Stepwise mutation of a minibinder against an alpha/beta fold hydrolase

The target was an alpha/beta fold family hydrolase from Alphaproteobacteria.

Target sequence: MGAATRTIEANGFRFAVDEAGQGDHLALCLHGFPESRFSWRFQLPLLAELGYRAWAPDLRGYGETEPRPQDVASYRIERLLVDVAALIDASGARRVTLIGHDWGAGLAWAFAANRVRPLERLVIMNVPHPAVFAKVIRRSPRQLLRSWYMFLFQIPGLPEWLNTAGDARAIRRAFRGMAVDKTRFPDEVLDRYAHDARRPGAMTGMVNWYRAVMRHPGLMAGPWPKIETPTLVVWGEADAALGLETLDGTDTYVENLTIRRLPGVSHWVQQEAPEQVNAILREWLSGTA

Starting binder sequence: MKTEREREVERLLREFRRAMDRLKKNPSDETRDRFVEQFAILVSALTLEEVRELLEEIRRAFR

Co-folded model of the target and the binder:
């Protein structure tokens, strides 16, 4: 059963959502920067097969979701958390599993820690727990170097120009340049992300996630209550943006933690190694792990 | 009295400012790549607090 695109009205937004499967257990998949709902294309069929109603929305500022606020304050973490809650509520599902990659995982960490809605399970891909990340970046020159783009994004106007110039050449290079298996990022895949990045006002919205957290950290500054939701962390070890050391101490913040590491797989974990990621998800979500 | 580290940071700042000026004067793939490279190098030599101070200075310059 293939995915279909729907519009879901929630929290004053019209979210573009890819849906697969049916039923009362929602698997809500949150993409990151500079992606879209498209990044979940290999997981949605698996989740449907496992009995979930799987949703992958374009998040605020991304893809086909509208409106697209241009102000930084619209991207404060608390407002993004309400979007996730509103999507869950609009689904009508009584059971929810939350799955996130990159910024979507950062949002998922905050969602679970703050108990915004009941979650049956939490899946995190290639983003450290924010408290662990904050500690590592303060003491690690290597991680600080990997994080250069976060600081560049604070300069007004410049990231919008740099990331969209040359038919979004910087975005295309981010995917293919970081990928270990570059065959997973052929031109047709990159064309989709480049197209979305060049939508009017899109790069501002996407970059504003980075601006908002630095200017208005809110719940991202803590406190970080211990997460009681059973949690799986999937981690591509060849991540050029987020070092493996950012996993150290995650168990401080998660009561029931399972970590699965993928050697030779980049930051783009679910797109680059869908077979391995899907095998892990199948095992863990069905309770056989 | 400047330490060795302070001299190195000053050198990196000069290189970054040159790259930024070239990008402003002649926007191209080459000047963008050079700017990004020099920014990354500079950030790697700074403490987090120094990066925050740099960003405030740059933000004022681009108003």
């Amino acid at each position: 059963m293939g995915a279909a695109t729907r519009t879901i009205e929630a929290n004053g937004f019209r979210f573009a959502v890819d849906e697969a499967g049916q039923g009362d257990h929602l698997a809500l998949c949150l993409h990151g920067f500079p992606e879209s709902r498209f990044s979940w294309r290999f997981q949605l069929p698996l989740l449907a097969e496992l009995g979930y109603r799987a949703w992958a929305p374009d998040l605020r500022g991304y893809g086909e979701t509208e409106p697209r606020p241009q102000d930084v304050a619209s991207y404060r973490i608390e407002r993004l958390l309400v979007d996730v809650a509103a999507l869950i509520d609009a689904s009508g599902a009584r059971r929810v599993t939350l799955i996130g990659h990159d910024w979507g995982a950062g949002l998922a960490w905050a969602f679970a820690a703050n108990r915004v809605r009941p979650l049956e399970r939490l899946v995190i891909m290639n983003v450290p727990h924010p408290a662990v990340f904050a500690k590592v970046i303060r003491r690690s020159p290597r991680q600080l170097l990997r994080s250069w783009y976060m600081f560049l994004f604070q300069i007004p106007g410049l990231p919008e120009w740099l990331n969209t110039a040359g038919d979004a050449r910087a975005i295309r290079r981010a995917f293919r340049g970081m990928a270990v298996d570059k065959t997973r990022f052929p031109d047709e895949v990159l064309d989709r992300y480049a197209h979305d990045a060049r939508r009017p006002g899109a790069m501002t919205g996407m970059v504003n996630w980075y601006r908002a957290v630095m200017r208005h950290p809110g719940l991202m500054a803590g406190p970080w209550p211990k997460i009681e939701t059973p949690t799986l962390v999937v981690w591509g070890e060849a991540d050029a943006a987020l070092g493996l050391e950012t996993l150290d101490g995650t168990d401080t913040y998660v009561e029931n933690l399972t970590i699965r590491r993928l050697p030779g797989v980049s930051h783009w974990v679910q797109q680059e190694a869908p077979e391995q990621v899907n095998a892990i998800l199948r095992e863990w979500l069905s309770g056989t792990a | 009295m400047k330490t060795e580290r302070e001299r190195e940071v000053e050198r990196l700042l000069r290189e970054f400012r040159r790259a930024m000026d070239r990008l402003k004067k002649n926007p191209s793939d080459e000047t963008r790549d050079r700017f990004v490279e020099q920014f990354a190098i500079l950030v790697s030599a700074l403490t987090l607090e120094e990066v925050r101070e740099l960003l405030e200075e740059i933000r004022r310059a681009f108003r």

All structures and effects on binding described here were computed rather than measured, and they may be mistaken.

Step 1 introduced D29Y and R32T into helix 2 of the binder, and the variant ranked worse than the starting sequence. Asp29 had formed a salt bridge with target Arg169, while Arg32 had lain against target Trp161, Leu162 and Ala165. The variant could not be placed reliably on the target. Loss of the charge pair or of the long arginine side chain may have been responsible, and neither mutation was kept.

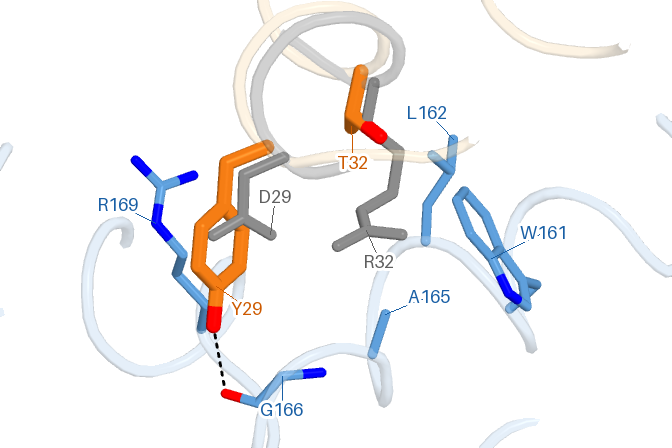
R32T and D29Y, with old side chains in gray, new ones in orange, and target Trp161, Leu162, Ala165 and Arg169 in blue. These views use one predicted model apiece and draw its polar contacts as dashes; only those that persist from model to model count as bonds in the text.

Step 2 combined V43I in helix 2 with V51I in helix 3 and gave a large predicted gain. Val43 had touched only target Trp148, whereas Ile43 also reached target Phe151, which binder position 51 contacted both before and after. The extra carbon on each side chain plausibly filled space around these aromatic rings, although binder Arg32 lost contact with target Trp161, and binder Phe35 with target Leu152. This variant became the parent sequence, the basis for further mutation.

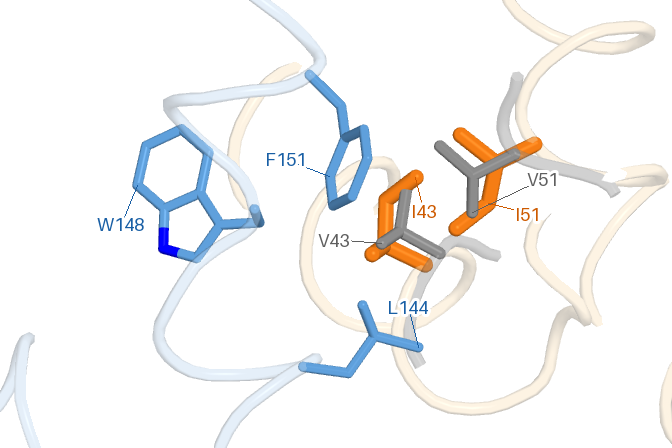
V43I and V51I with target Leu144, Trp148 and Phe151.

In step 3, D29Q and A40F in helix 2 were computed to be strongly unfavorable and were discarded. Glutamine lacked the charge that had paired Asp29 with target Arg169, and phenylalanine may have been too large for the place Ala40 occupied against target Trp148. No dependable binding mode emerged to distinguish these explanations.

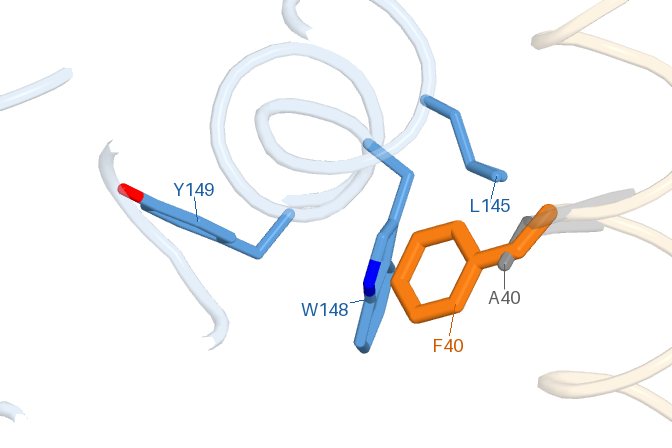
A40F, superimposed on the parent pose, with target Leu145, Trp148 and Tyr149.

With V36Q in helix 2 and L46M in the following loop, the modelled interface improved in step 4. Gln36 rested on target Trp148 as valine had, and Met46, like leucine, only grazed target Leu144. The contacts therefore did not explain the gain. Both mutations entered the parent sequence.

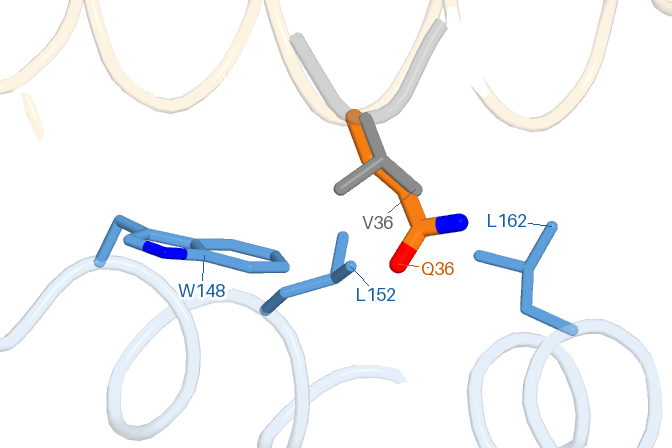
V36Q with target Trp148, Leu152 and Leu162.

Step 5 paired D29Q with A40Y, ranked far worse and was not retained. The binder's position became uncertain. As in step 3, the variant gave up the charge facing target Arg169 and put a ring where alanine had met target Trp148, so either change could have caused the loss.

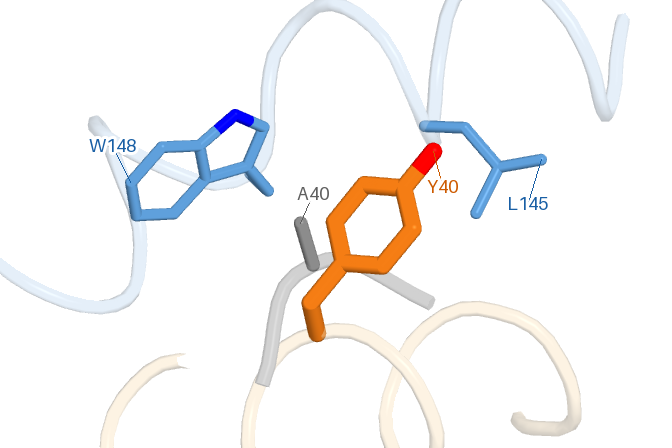
A40Y with target Leu145 and Trp148.

A40V and S44F, both in helix 2, produced a large predicted loss in step 6. Ala40 and Ser44 had sat against target Trp148 and Leu145, respectively, and enlarging both left no well-defined complex. This stretch of helix may have approached the target too closely to accept the added bulk. The parent sequence was unchanged.

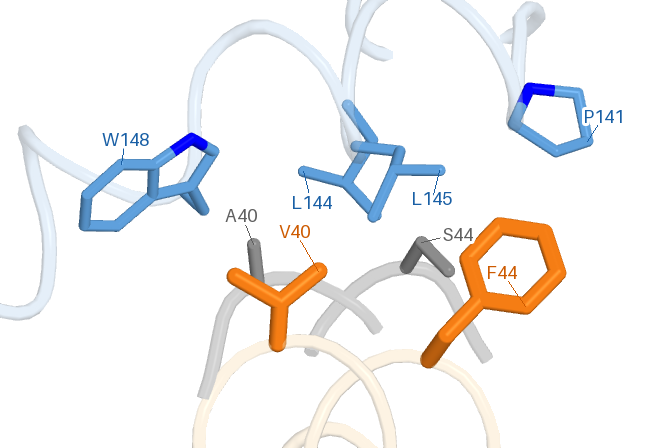
S44F and A40V with target Pro141, Leu144, Leu145 and Trp148.

In step 7, F35L and F39Q in helix 2 caused the modelled interface to deteriorate sharply. Phe35 had contacted target Leu152, Leu158 and Leu162, and Phe39 had contacted target Trp148, Phe151 and Leu152. The variant had no reliable placement, probably because a smaller aliphatic residue and a polar amide covered this hydrophobic surface less well than two rings. Both phenylalanines were kept.

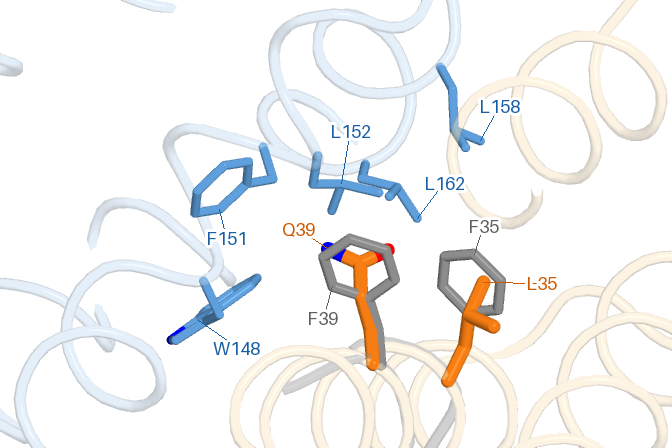
F39Q and F35L, superimposed on the parent pose, with target Trp148, Phe151, Leu152, Leu158 and Leu162.

Step 8 made I41V and S44F in helix 2, which ranked worse and were dropped. Ile41 had brushed target Leu145, while Val41 made no consistent contact. Phe44 preserved the serine's contact with target Leu145 and added target Pro141, so a wider reach did not ensure a better design. Because the complex remained defined here, A40V may have contributed to the more severe result of step 6.

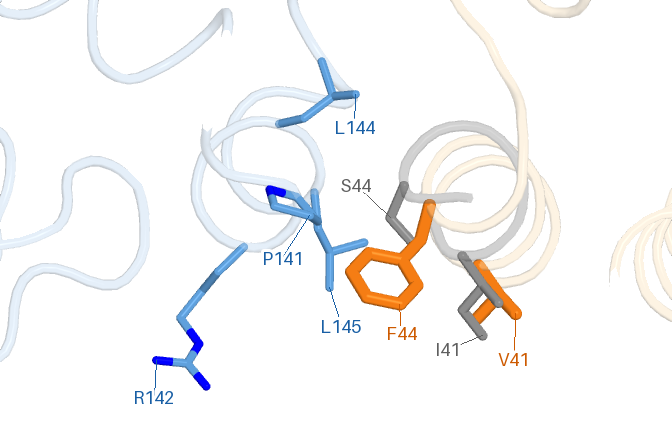
S44F and I41V with target Pro141, Arg142, Leu144 and Leu145.

Step 9 restored two starting residues through Q36V and I43V, and was computed to be unfavorable. Binder position 36 stayed against target Trp148. Ile43, however, had spanned target Leu144, Trp148 and Phe151 in the parent sequence, and Val43 reached only Phe151. This suggested a role for the longer side chain, though the two reversions were not separated. Neither was carried forward.

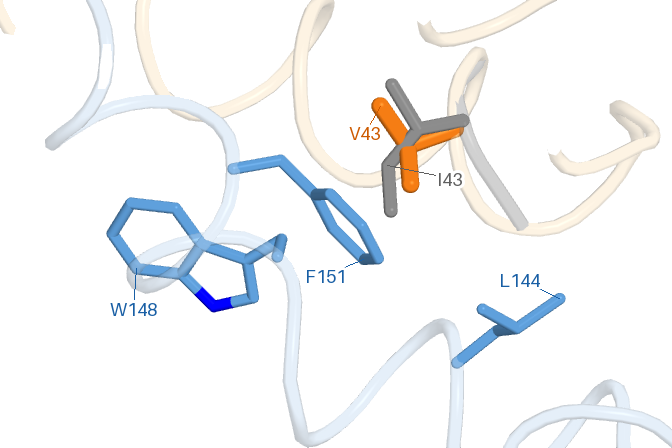
I43V with target Leu144, Trp148 and Phe151.

The helix 2 mutations R32W and Q36Y ranked far worse in step 10 and were rejected. Arg32 had lain along target Leu162 and Ala165, and Gln36 along target Trp148. No trustworthy complex was obtained, perhaps because two bulky rings a helical turn apart could not fit where flexible side chains had.

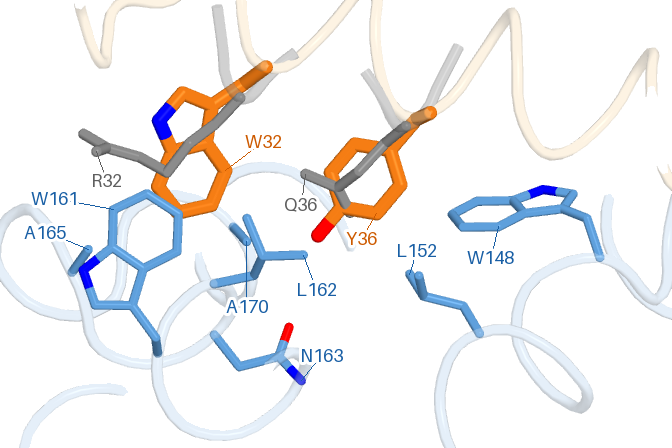
R32W and Q36Y with target Trp148, Leu152, Trp161, Leu162 and Ala165.

Step 11, with A40W and I43M, brought a large predicted loss and left the parent sequence as it was. Both original residues had touched target Trp148, with Ile43 also meeting target Leu144 and Phe151, but the variant's contacts could not be assigned. Crowding at binder position 40 was again plausible, although replacing branched isoleucine with flexible methionine could also have mattered.

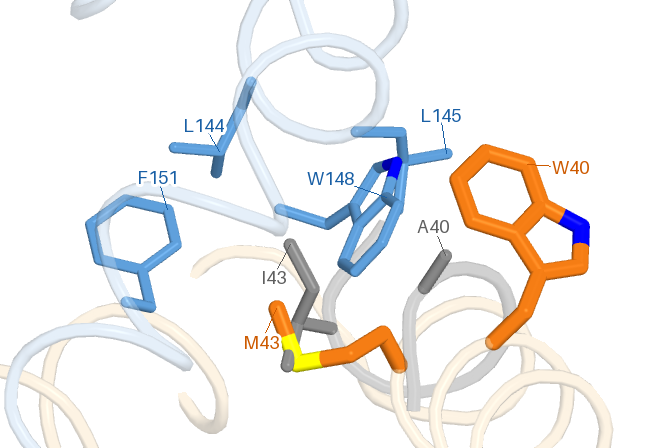
I43M and A40W with target Leu144, Leu145, Trp148 and Phe151.

In step 12, P27I in the loop before helix 2 and I43T were computed to be highly unfavorable. Pro27 had rested on target Trp161, and Ile43 on target Leu144, Trp148 and Phe151. Removing proline may have loosened the loop, while threonine brought a hydroxyl group to a nonpolar site. The variant lacked a clear binding mode and was set aside.

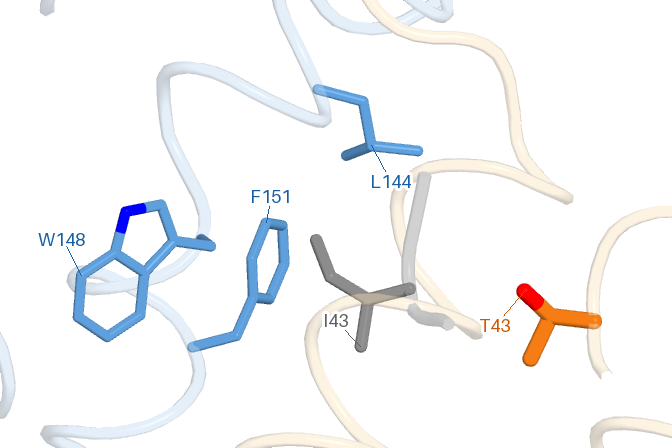
I43T, superimposed on the parent pose, with target Leu144, Trp148 and Phe151.

Step 13 placed D33Y in helix 2 and I51F in helix 3, and the modelled interface deteriorated greatly. Asp33 had formed salt bridges with target Arg169 and Arg173, and Ile51 had adjoined target Phe151. The binder could no longer be positioned with confidence, possibly through loss of charge pairing, crowding by the new phenylalanine, or both. Neither mutation was adopted.

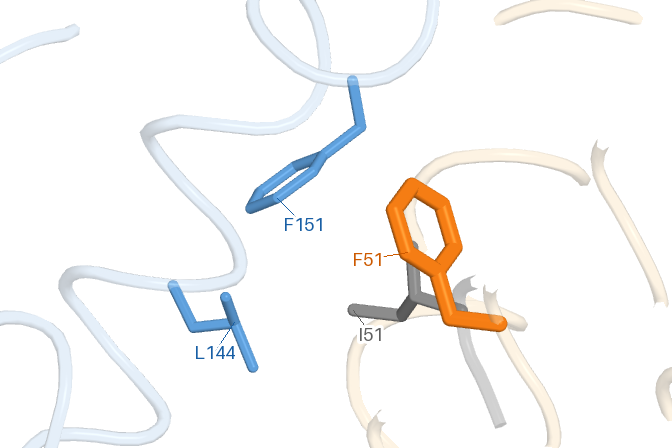
I51F with target Leu144 and Phe151.

Step 14 introduced L48F and R59H into helix 3, and the variant ranked better. Leu48 had contacted target Phe151, and Phe48 kept that contact while extending to target Arg138. His59 retained the arginine's contact with target Pro156 and added target Ile155. An aromatic ring can interact well with both phenylalanine and arginine, and the compact histidine may have fitted its nonpolar neighbors more closely, so either could have helped. Both joined the parent sequence.

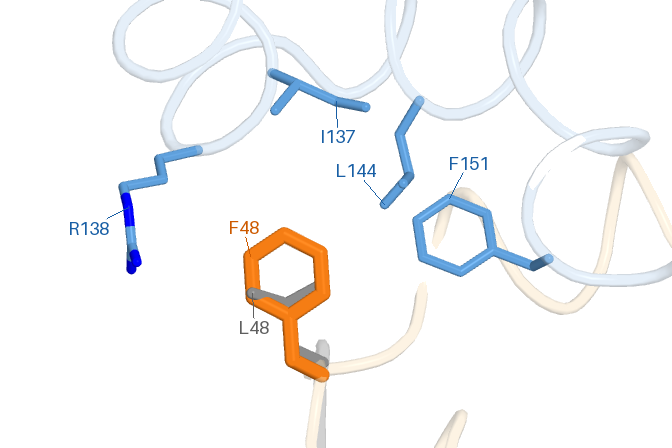
L48F with target Ile137, Arg138, Leu144 and Phe151.

E8K in helix 1 and I41L in helix 2 were computed to be about neutral in step 15. Binder position 8 made no persistent target contact with either charge, and Leu41 only skimmed target Leu145, as Ile41 had. Both positions appeared peripheral to the interface, and the parent sequence was retained.

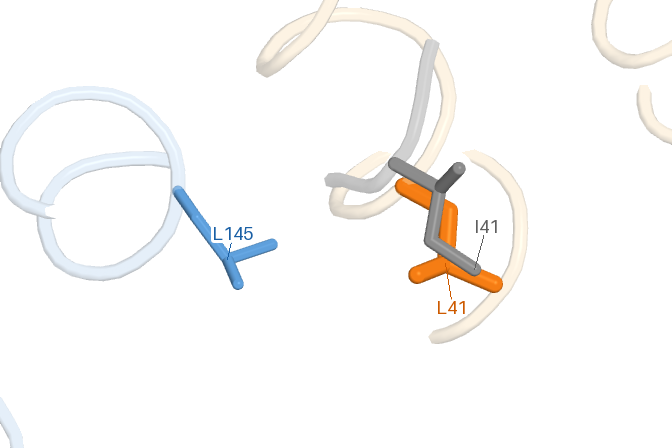
I41L with target Leu145.

Step 16 combined I41L with L55I in helix 3 and gave a predicted loss. Leu41 again made only marginal contact with target Leu145. Leu55 had touched target Phe151, Gln154 and Ile155, but in the variant neither Ile55 nor binder His59 reached Ile155. Given the neutral result of step 15, L55I was the likelier cause, perhaps because branching nearer the backbone altered the fit of helix 3. The variant was discarded.

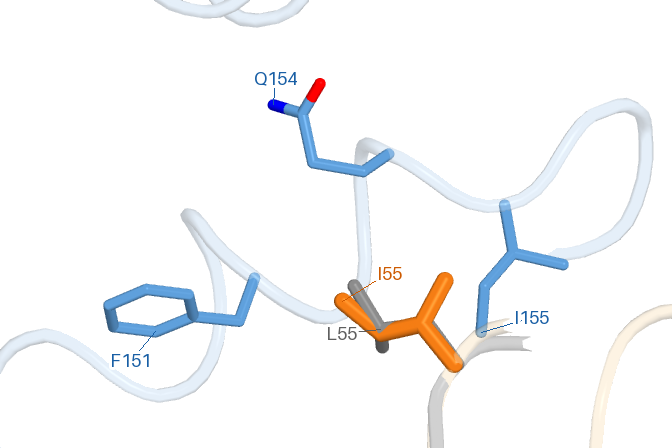
L55I with target Phe151, Gln154 and Ile155.

In step 17, Q36V and I43T ranked worse and were not kept. Val36 still met target Trp148, but Thr43 only grazed target Leu144 and Trp148 and lost the isoleucine's contact with target Phe151. Elsewhere, target Leu144 exchanged binder Ile51 for Phe48, and binder His59 lost target Ile155. A shorter, more polar residue at position 43 probably loosened the packing, although a contribution from Q36V could not be excluded.

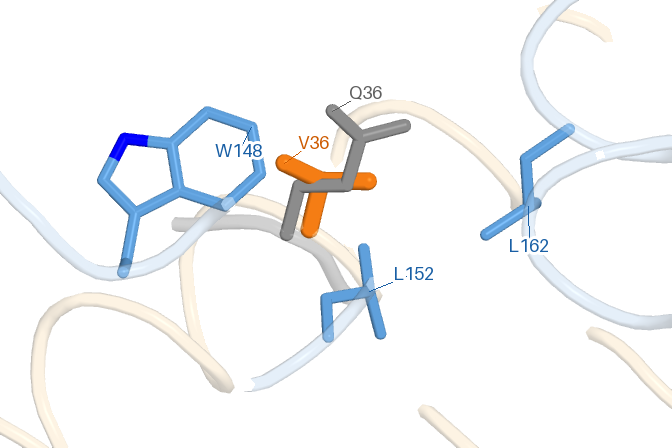
Q36V with target Trp148, Leu152 and Leu162.

The best design overall was that of step 14, which carried V36Q, V43I, L46M, L48F, V51I and R59H. It ranked far better than the starting sequence, and its interface was predicted with confidence.

Final binder sequence: MKTEREREVERLLREFRRAMDRLKKNPSDETRDRFQEQFAILISAMTFEEIRELLEEIHRAFR

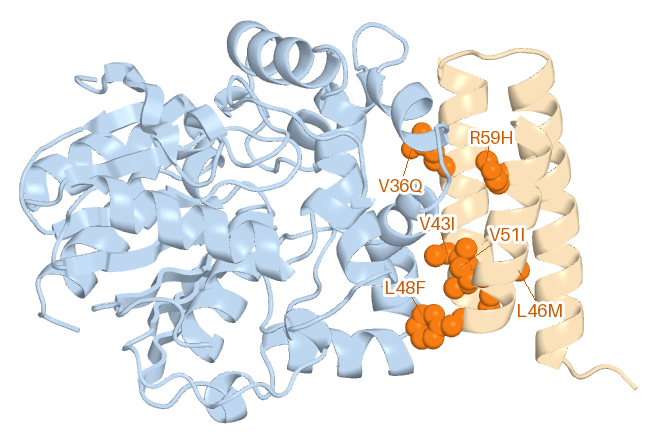
The whole final complex, with the target in pale blue, the binder in pale orange, and side chains that differ from the start as orange spheres.

Taken together, the predictions favored a binder whose helices 2 and 3 covered the hydrophobic surface around target Trp148 and Phe151 with closely fitting side chains. On the binder, this meant aromatic Phe35 and Phe39, branched aliphatic Ile43 and Ile51, leucine at position 55 and a small alanine at position 40. Gln36 lay against target Trp148, while binder Phe48 and His59 extended the interface to target Arg138 and Ile155. Near the start of helix 2, the preferred designs kept Pro27 against target Trp161, the long Arg32 against target Leu162, and acidic Asp29 and Asp33 opposite target Arg169.

The predictions disfavored variants that enlarged binder position 40, shortened position 43, replaced Phe35 and Phe39, removed either aspartate, or added aromatic bulk at positions 32, 36, 44 or 51. Because every step changed two residues, these preferences for individual positions remained inferences.